Target, a GNAT family acetyltransferase from Cuneatibacter caecimuris: MNVIGLITEENIIWAARIHSASWKESHKEICSEPFLERHTVDSQIQYIQKEISRGKKFYMLTDGEPVGIISVDVNLIENLYVLPEQQRKGYGTSLLRWAVSRCSGIPTLWILSTNTAARCLYEKEGFRLTGKIHPLSETLTELEMAMHTAKRRILL

Starting binder, a nanobody (VHH) of 118 residues: QVQLQESGGGLVQAGGSLRLSCAGSGRTDGILIMAWFRQAPGKEREFVSSINWDRGSTVYRDSVKGRFTIARDNAANAVYLQMNSLKPEDTAVYYCAAYDADSGRTYWGQGTQVTVSS

Predicted starting complex, target first:
């Protein structure tokens, strides 16, 4: 049974575990192994706590077990992570649609240019590139995507 | 969260040099890339240079290659931009940016003004 709920102090350890595992998976091709290993569960608890204290809403999807997280800052969607072993089961779509429903205006997000799986998901759900970019390196660019309200509401 | 503070801006004559510094404080564990951007009045913010914090590789905008050098100072948790052979078209507010791989967000400093007079 799929349940999406707010991340609080009671469940933050599970959210941090999801964040740490999924972060390492998404960065394994662009980071060294020593860099990846500094990214601990404890460091992610602190990160999530600070972001919540600033008013960001974090949500966790549970289907018998915790499987994924997402955050929303007004209309900015961030931190969409699904455990590697739980991917390709529709959990990312469920979390994304939940986050879109929490936005009061045009949902917006940023992705790394190398993250083709996430881009494919976002495009299928109605997000399109806005043309705003942040070049970061020779191989990495941060790309802004947004969802047009009328078209995106049809998808919900 | 990382907090970024730029310094080193100022007024300089064409052909001169300046060194910008960006000190990062707070949580820096997840920072993968540090970068410099600039914005001239009435124009869009544009990329200048970046350095990969993990591997050390650098990238430069074509118009500054050979004149600007980005480097890191691991001991000071800082990045700097050495700007040589400055031209009036380099006049802008220069922003330090840090891409934090944990959040997937870019954090920005407040900017420092560079003015190159003819």
């Amino acid at each position: 049974m799929n349940v999406i709920g707010l991340i609080t102090e009671e469940n933050i350890i599970w959210a941090a575990r999801i964040h740490s595992a999924s972060w390492k998976e998404s960065h394994k091709e662009i980071c060294s192994e020593p860099f990846l290993e500094r990214h601990t569960v404890d460091s992610q608890i602190q990160y999530i706590q600070k972001e919540i204290s600033r008013g960001k809403k974090f949500y966790m999807l549970t289907d018998g077990e915790p499987v994924g997280i997402i955050s929303v800052d007004v209309n900015l969607i961030e931190n969409l992570y699904v455990l590697p072993e739980q991917q390709r089961k529709g959990y990312g779509t469920s979390l994304l649609r939940w986050a879109v429903s929490r936005c009061s205006g045009i949902p917006t997000l940023w992705i790394l240019s190398t993250n083709t799986a996430a881009r494919c998901l976002y495009e299928k759900e109605g997000f399109r590139l806005t043309g705003k970019i942040h070049p970061l390196s020779e191989t990495l660019t941060e790309l802004e995507m947004a969802m047009h309200t009328a078209k995106r509401r049809i998808l919900l | 969260q990382v907090q970024l503070q730029e310094s080193g801006g100022g007024l300089v004559q064409a052909g001169g040099s300046l060194r910008l510094s960006c000190a990062g404080s707070g949580r820096t564990d997840g920072i993968l890339i540090m970068a410099w951007f600039r914005q001239a009045p009435g124009k869009e913010r544009e990329f200048v240079s970046s350095i990969n914090w993990d591997r050390g590789s650098t990238v430069y905008r074509d118009s500054v290659k050979g004149r600007f050098t980005i480097a890191r100072d691991n001991a000071a948790n800082a990045v700097y931009l050495q700007m040589n052979s400055l031209k009036p078209e380099d006049t802008a507010v220069y922003y330090c940016a840090a891409y934090d791989a944990d959040s997937g967000r870019t954090y920005w400093g407040q900017g420092t003004q560079v003015t190159v007079s003819s």

The site has two main parts. On one side, the target's Trp23, Cys31, Phe35 and Tyr47 lie in a largely helical region that meets the binder's CDR loops. On the other, the target's strand and loop from His134 to Leu140 meet both CDR and framework residues. Numbering is sequential along each chain and follows no antibody scheme.

All structures and changes in binding described here are computational predictions, and none has been observed experimentally. Each design is compared with the parent sequence, the best one found up to that point.

## Design 1: D29W and L32I

The CDR1 mutations D29W and L32I weaken predicted binding. In the parent sequence, Asp29 only grazes the target's Phe35, while Leu32 rests against Cys31 and Phe35. The mutant cannot be placed reliably on the target, so its contacts are unknown. Either the bulky tryptophan or the β-branched isoleucine could be responsible.

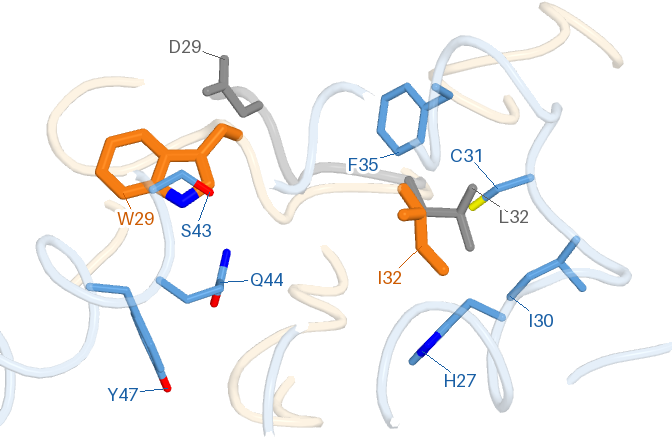
D29W and L32I near target residues including Cys31, Phe35 and Tyr47, with old side chains in gray, new ones in orange and target residues in blue. Here and below, any dashes link polar atoms that lie close in one sampled model; the text follows the consensus of the predictions, so the two can differ.

## Design 2: I31L and Y99F

With I31L in CDR1 and Y99F in CDR3, predicted binding is weaker. Ile31 has little contact with the target, whereas Tyr99 lies against its Leu112, Leu136 and Glu142. Phenylalanine lacks a hydroxyl that may suit this partly polar patch, but with two mutations and no dependable model of the complex, the cause is uncertain.

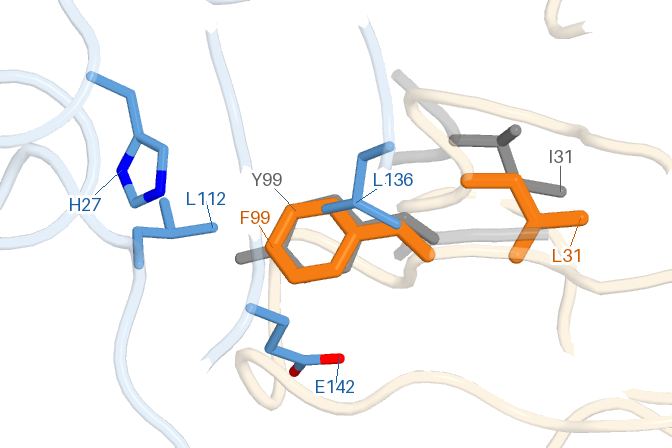
I31L and Y99F with the target's His27, Leu112, Leu136 and Glu142.

## Design 3: I31V

I31V leaves predicted binding about the same. Both side chains merely brush the target's Phe35, so trimming this CDR1 residue probably sacrifices little. Backbone hydrogen bonds appear elsewhere, from the binder's Gln1 and Asp102 to the target's Glu51 and Tyr81 respectively, but bring no clear benefit. The parent sequence is retained.

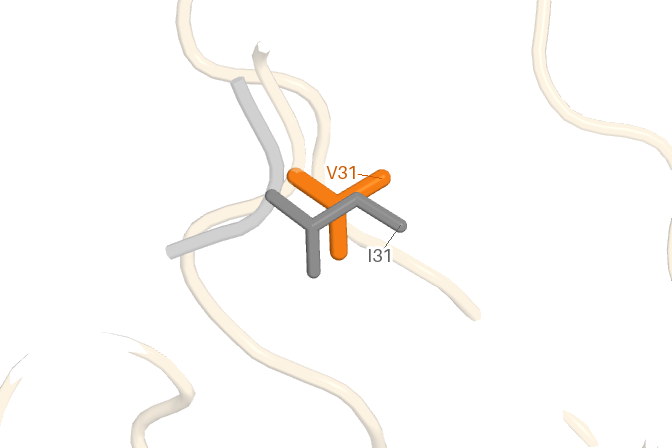
I31V, with no target residue near enough to be drawn.

## Design 4: T106L

The CDR3 mutation T106L strengthens predicted binding. Threonine forms a hydrogen bond with the target's Glu142; leucine gives this up and packs against His134 and Leu136. A surface hydrogen bond competes with water and often yields little net energy, so covering nonpolar surface is plausibly the better use of this position. T106L is carried forward.

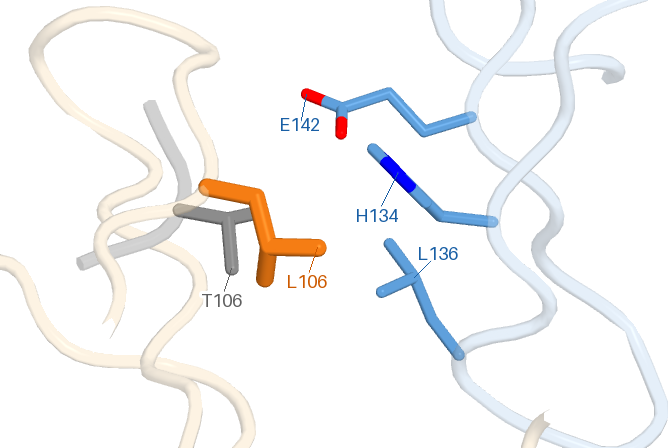
T106L beside the target's His134, Leu136 and Glu142.

## Design 5: R27V and L106N

Predicted binding is much weaker when R27V in CDR1 is combined with L106N in CDR3. In the parent sequence, Arg27 lies against the target's Tyr47, and Leu106 against its His134 and Leu136. No reliable bound structure emerges for the mutant. Valine has less reach than arginine, and asparagine is a polar substitute for leucine, so packing may suffer at either site.

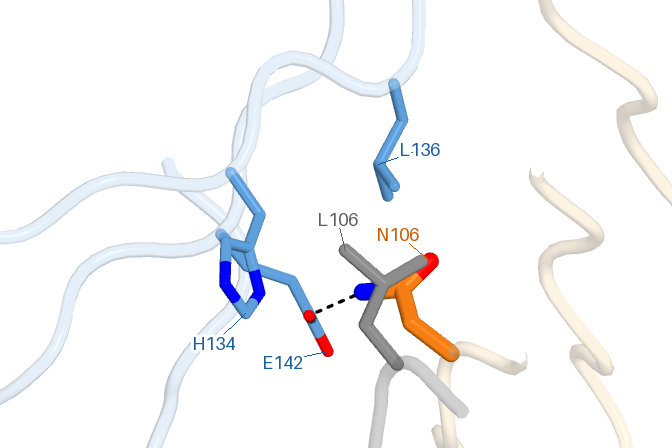
L106N with the target's His134, Leu136 and Glu142.

## Design 6: D54N and D102N

Together, D54N in CDR2 and D102N in CDR3 greatly weaken predicted binding. Asp54 hydrogen-bonds to both the backbone and the side chain of the target's Ser32 and touches Phe35. Asp102, in the current parent sequence, hydrogen-bonds to the target's Trp23 and contacts His19 and Tyr47.

Each mutation removes a negative charge and turns a hydrogen-bond acceptor into a donor with almost no change in size. That could upset either set of contacts, although the mutant's placement is too uncertain to show which.

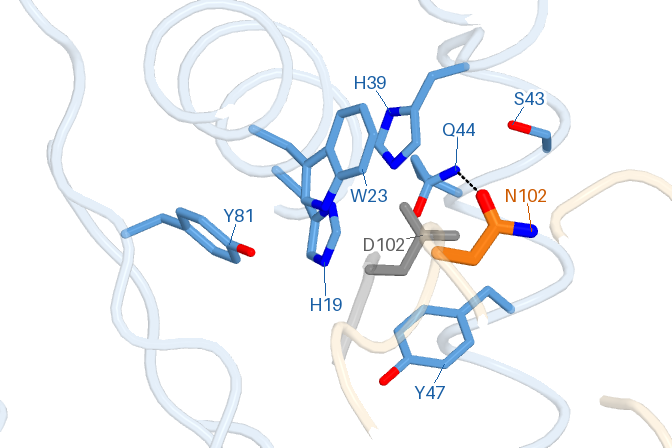
D102N among target residues including His19, Trp23, His39 and Tyr47.

## Design 7: D54V

D54V alone makes predicted binding much weaker. The new complex cannot be modelled with confidence, but a valine side chain has no means of reproducing aspartate's hydrogen bonds to the target's Ser32. This single mutation suggests that Asp54 anchors CDR2 to the target loop, a role that could also account for design 6.

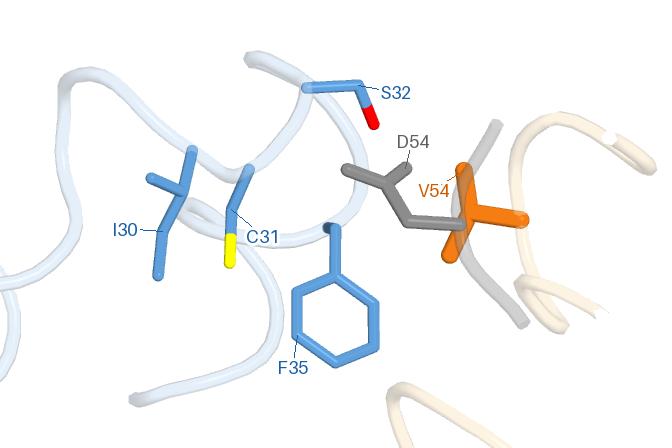
D54V facing the target's Ile30, Cys31, Ser32 and Phe35.

## Design 8: Y99H and D102L

The CDR3 pair Y99H and D102L gives far weaker predicted binding. His99 keeps tyrosine's contact with the target's Leu136 but loses Leu112 and Glu142. Leu102 stays against the target's His19 and meets His39 and Gln44, giving up the Tyr47 contact and the hydrogen bond to Trp23. The smaller ring at 99 may leave its patch poorly covered, but the two effects cannot be separated.

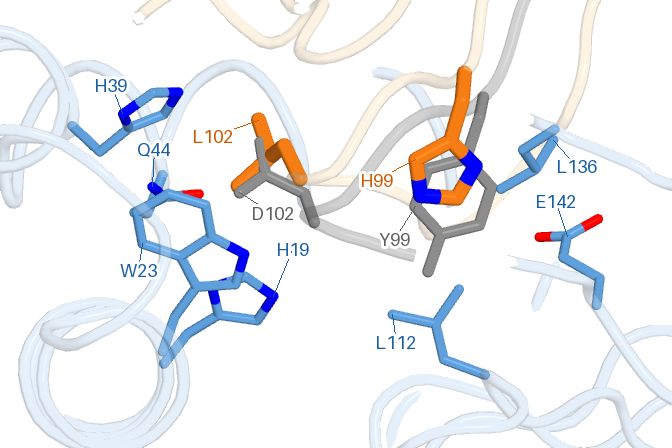
Y99H and D102L with target residues including His19, Trp23, Leu112 and Leu136.

## Design 9: D102F

Predicted binding is stronger with D102F. Aspartate's hydrogen bond to the target's Trp23 and its contacts with His19 and Tyr47 give way to packing against Trp23, Phe35, Arg38 and His39. Nearby, the binder's Ala101 shifts its packing from the target's Trp23 to Phe35, and the binder's Arg105 loses contact with the target's Leu76.

Aromatic rings and the aliphatic stem of an arginine make good surroundings for a phenyl group, which probably explains the gain. As in design 4, a side-chain hydrogen bond is traded for nonpolar contact. D102F joins T106L in the parent sequence.

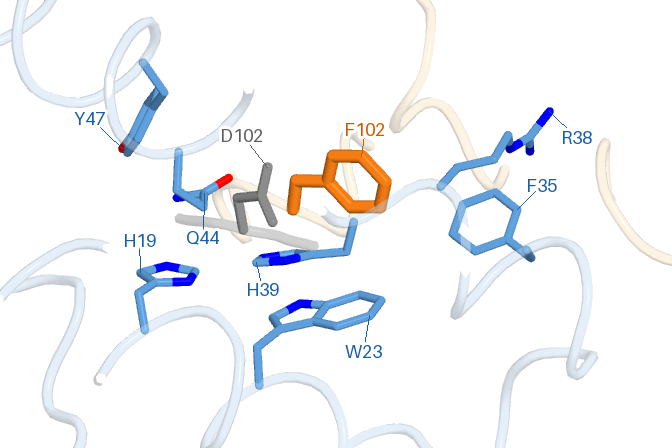
D102F amid target residues including Trp23, Phe35, Arg38 and His39.

## Design 10: A101L

A101L in CDR3 has little effect on predicted binding. Leucine preserves the backbone hydrogen bond to the target's Trp23 and extends the packing from Phe35 to Trp23, His27, Ile30 and Cys31. However, the binder's Leu32 loses its contact with Cys31, so one leucine may partly be taking over surface from another. The parent sequence keeps Ala101.

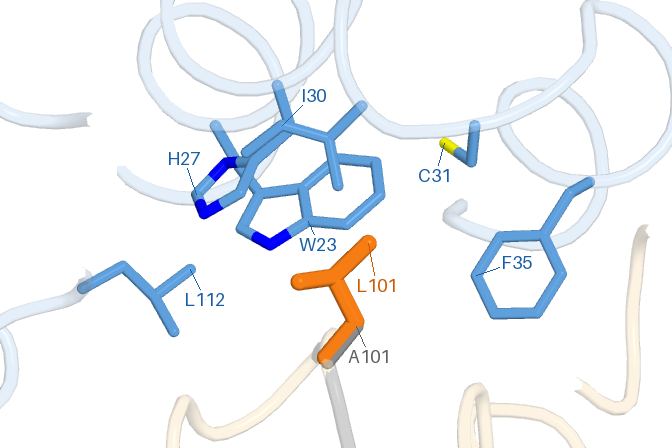
A101L with the target's Trp23, His27, Ile30, Cys31, Phe35 and Leu112.

## Design 11: L32A and I33L

Combining L32A and I33L in CDR1 sharply weakens predicted binding. These neighbours span the two parts of the site: Leu32 touches the target's Cys31 and Phe35, and Ile33 its Leu136. Alanine removes most of one side chain and leucine reshapes the other. Poorer packing is a reasonable inference, though there is no trustworthy structure of the mutant complex to confirm it.

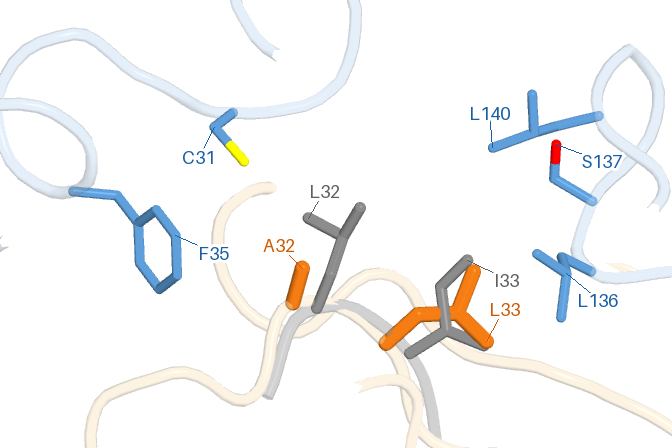
L32A and I33L near the target's Cys31, Phe35, Leu136, Ser137 and Leu140.

## Design 12: L32F and D54H

L32F in CDR1 and D54H in CDR2 make predicted binding much weaker. Phe32 retains the contacts with the target's Cys31 and Phe35 and adds Ile30 and Leu140. His54 still touches the target's Phe35 but loses all contact with Ser32, including the hydrogen bonds. A salt bridge between the binder's Arg105 and the target's Asp73 also disappears. The result fits an anchoring role for Asp54 and leaves the separate effect of L32F unknown.

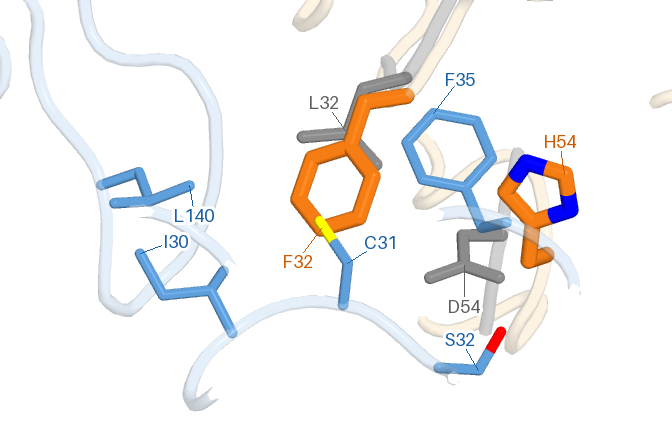
L32F and D54H with the target's Ile30, Cys31, Ser32, Phe35 and Leu140.

## Design 13: A101L and S103N

A101L and S103N, both in CDR3, strengthen predicted binding. Leu101 makes the same broad contacts as in design 10, and the binder's Leu32 again loses the target's Cys31. Asn103 lies against the target's Tyr47, just as serine does.

Because A101L alone changes little in the same parent sequence, the gain appears to require S103N, whether by itself or in cooperation with Leu101. The contacts do not reveal why. Both mutations are carried forward.

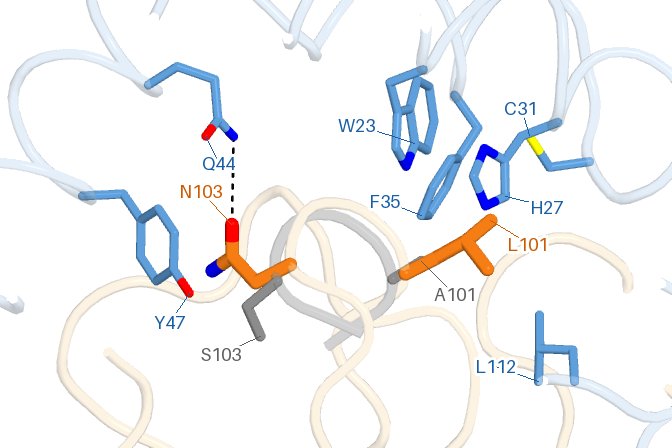
A101L and S103N with target residues including Trp23, His27, Phe35 and Tyr47.

## Design 14: R105K

Predicted binding is essentially unchanged by R105K in CDR3. Arginine forms salt bridges with the target's Glu51 and Glu78, while lysine keeps only the one with Glu78. Both sit near the like charge of the target's Lys56. The Glu51 bridge therefore seems dispensable in this setting. The parent sequence retains Arg105.

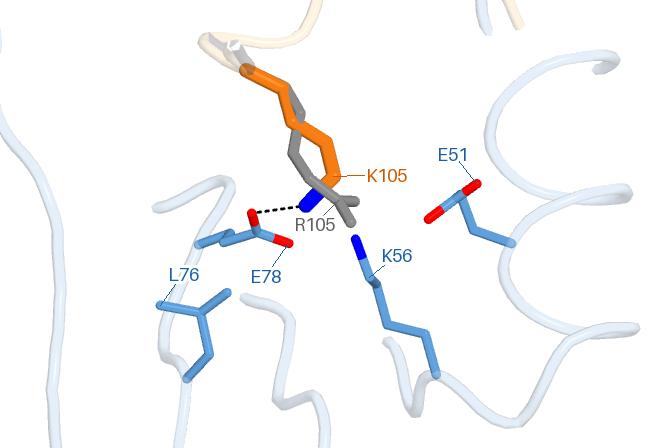
R105K among the target's Glu51, Lys56, Leu76 and Glu78.

## Design 15: G30R

The CDR1 mutation G30R weakens predicted binding. Glycine barely reaches the target's Phe35, and the much longer arginine adds only glancing contacts with Ser43 and Tyr47. Meanwhile, the binder's Gln1 loses its hydrogen bond to the target's Arg54. Glycine may allow a loop shape that is harder to adopt with a side chain present.

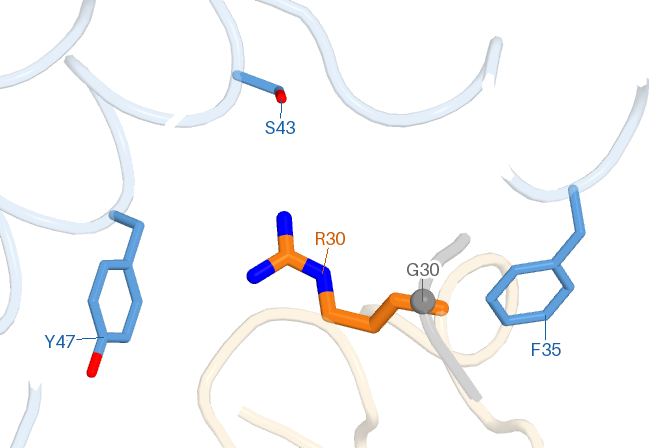
G30R near the target's Phe35, Ser43 and Tyr47.

## Design 16: F102N

With F102N, predicted binding becomes far weaker. Phenylalanine's packing against the target's Trp23, Phe35, Arg38 and His39 is lost, along with its backbone hydrogen bond to Trp23. Asparagine instead hydrogen-bonds to the target's His39 and, through its backbone, to His19. These polar contacts apparently cannot replace the ring, in agreement with design 9.

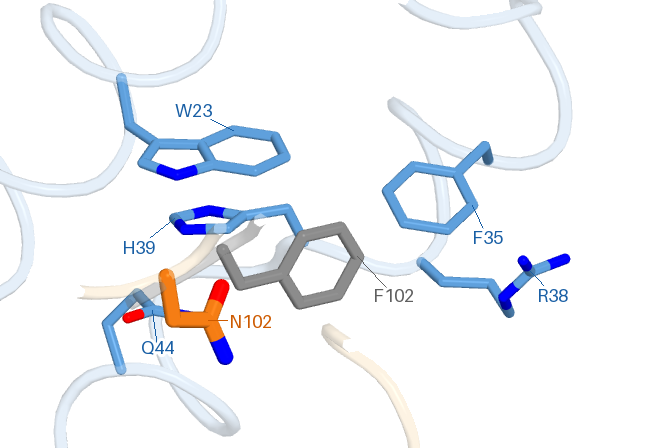
F102N with the target's Trp23, Phe35, Arg38, His39 and Gln44.

## Design 17: N103L

N103L gives weaker predicted binding. Both residues pack against the target's Tyr47, so the contacts offer no clear explanation. Since the two are similar in size, the position may favor a polar group, perhaps because it remains partly exposed to water. Asn103 stays.

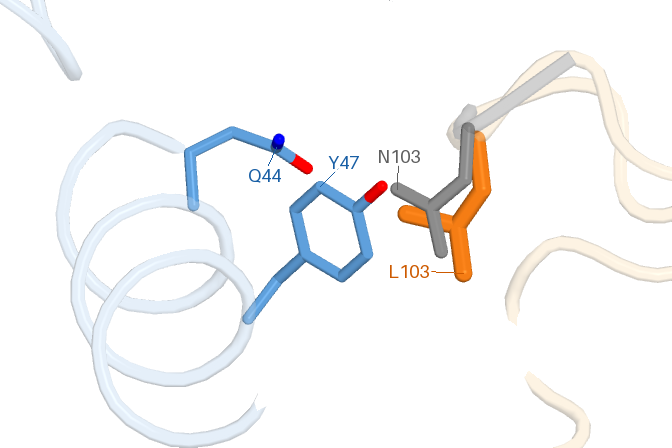
N103L beside the target's Gln44 and Tyr47.

## Design 18: W53L

W53L in CDR2 leaves predicted binding much as it is. Neither tryptophan nor leucine makes a persistent contact with the target, which probably explains why a large change is tolerated right beside the binder's Asp54. The mutation is not adopted.

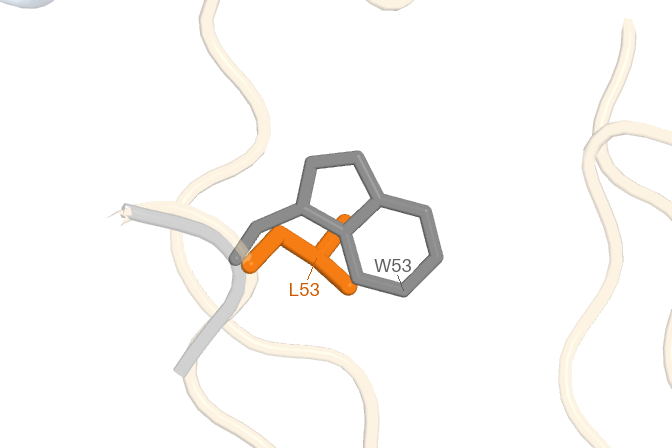
W53L, with no target residue close enough to appear.

## The final sequence

The best sequence overall is that of design 13: QVQLQESGGGLVQAGGSLRLSCAGSGRTDGILIMAWFRQAPGKEREFVSSINWDRGSTVYRDSVKGRFTIARDNAANAVYLQMNSLKPEDTAVYYCAAYDLFNGRLYWGQGTQVTVSS

It carries A101L, D102F, S103N and T106L, all in CDR3. Its predicted binding is much stronger than that of the starting nanobody, and its interface is modelled with confidence.

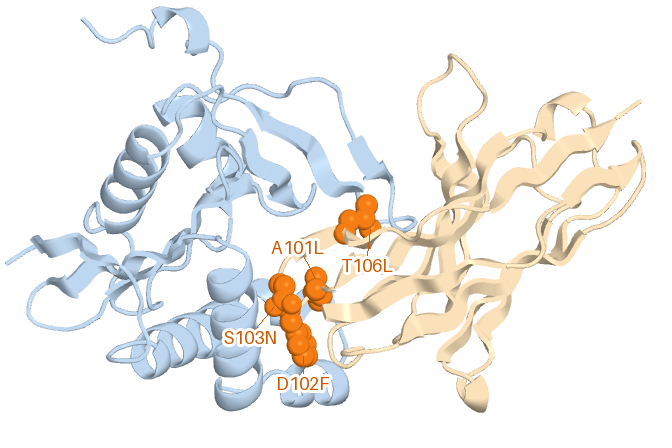
The final complex, with the target in pale blue, the binder in pale orange and the side chains that differ from the start as orange spheres.

## What this target wants from a binder

The predictions favor nonpolar CDR3 side chains on both parts of the site: phenylalanine at 102 against the target's Trp23, Phe35, Arg38 and His39, and leucine at 106 against its His134 and Leu136. They also favor Leu101 paired with a polar Asn103. In CDR2, they favor keeping Asp54 hydrogen-bonded to the target's Ser32; every design that replaces it has much weaker predicted binding. Either arginine or lysine serves at 105, opposite the target's Glu78.

The binder's Leu32, Ile33 and Tyr99 are best retained, although the evidence comes only from paired mutations. Its framework residues Phe37, Phe47 and Trp108 cover the target's His134 and Pro135 but remain untested.

The predictions argue against asparagine at 102, leucine at 103 and arginine at 30, and show no gain from trimming the peripheral residues 31 and 53. Overall, they favor hydrophobic side chains where the target offers rings and aliphatic surface to cover, with the polar residues at 54 and 103 left in place.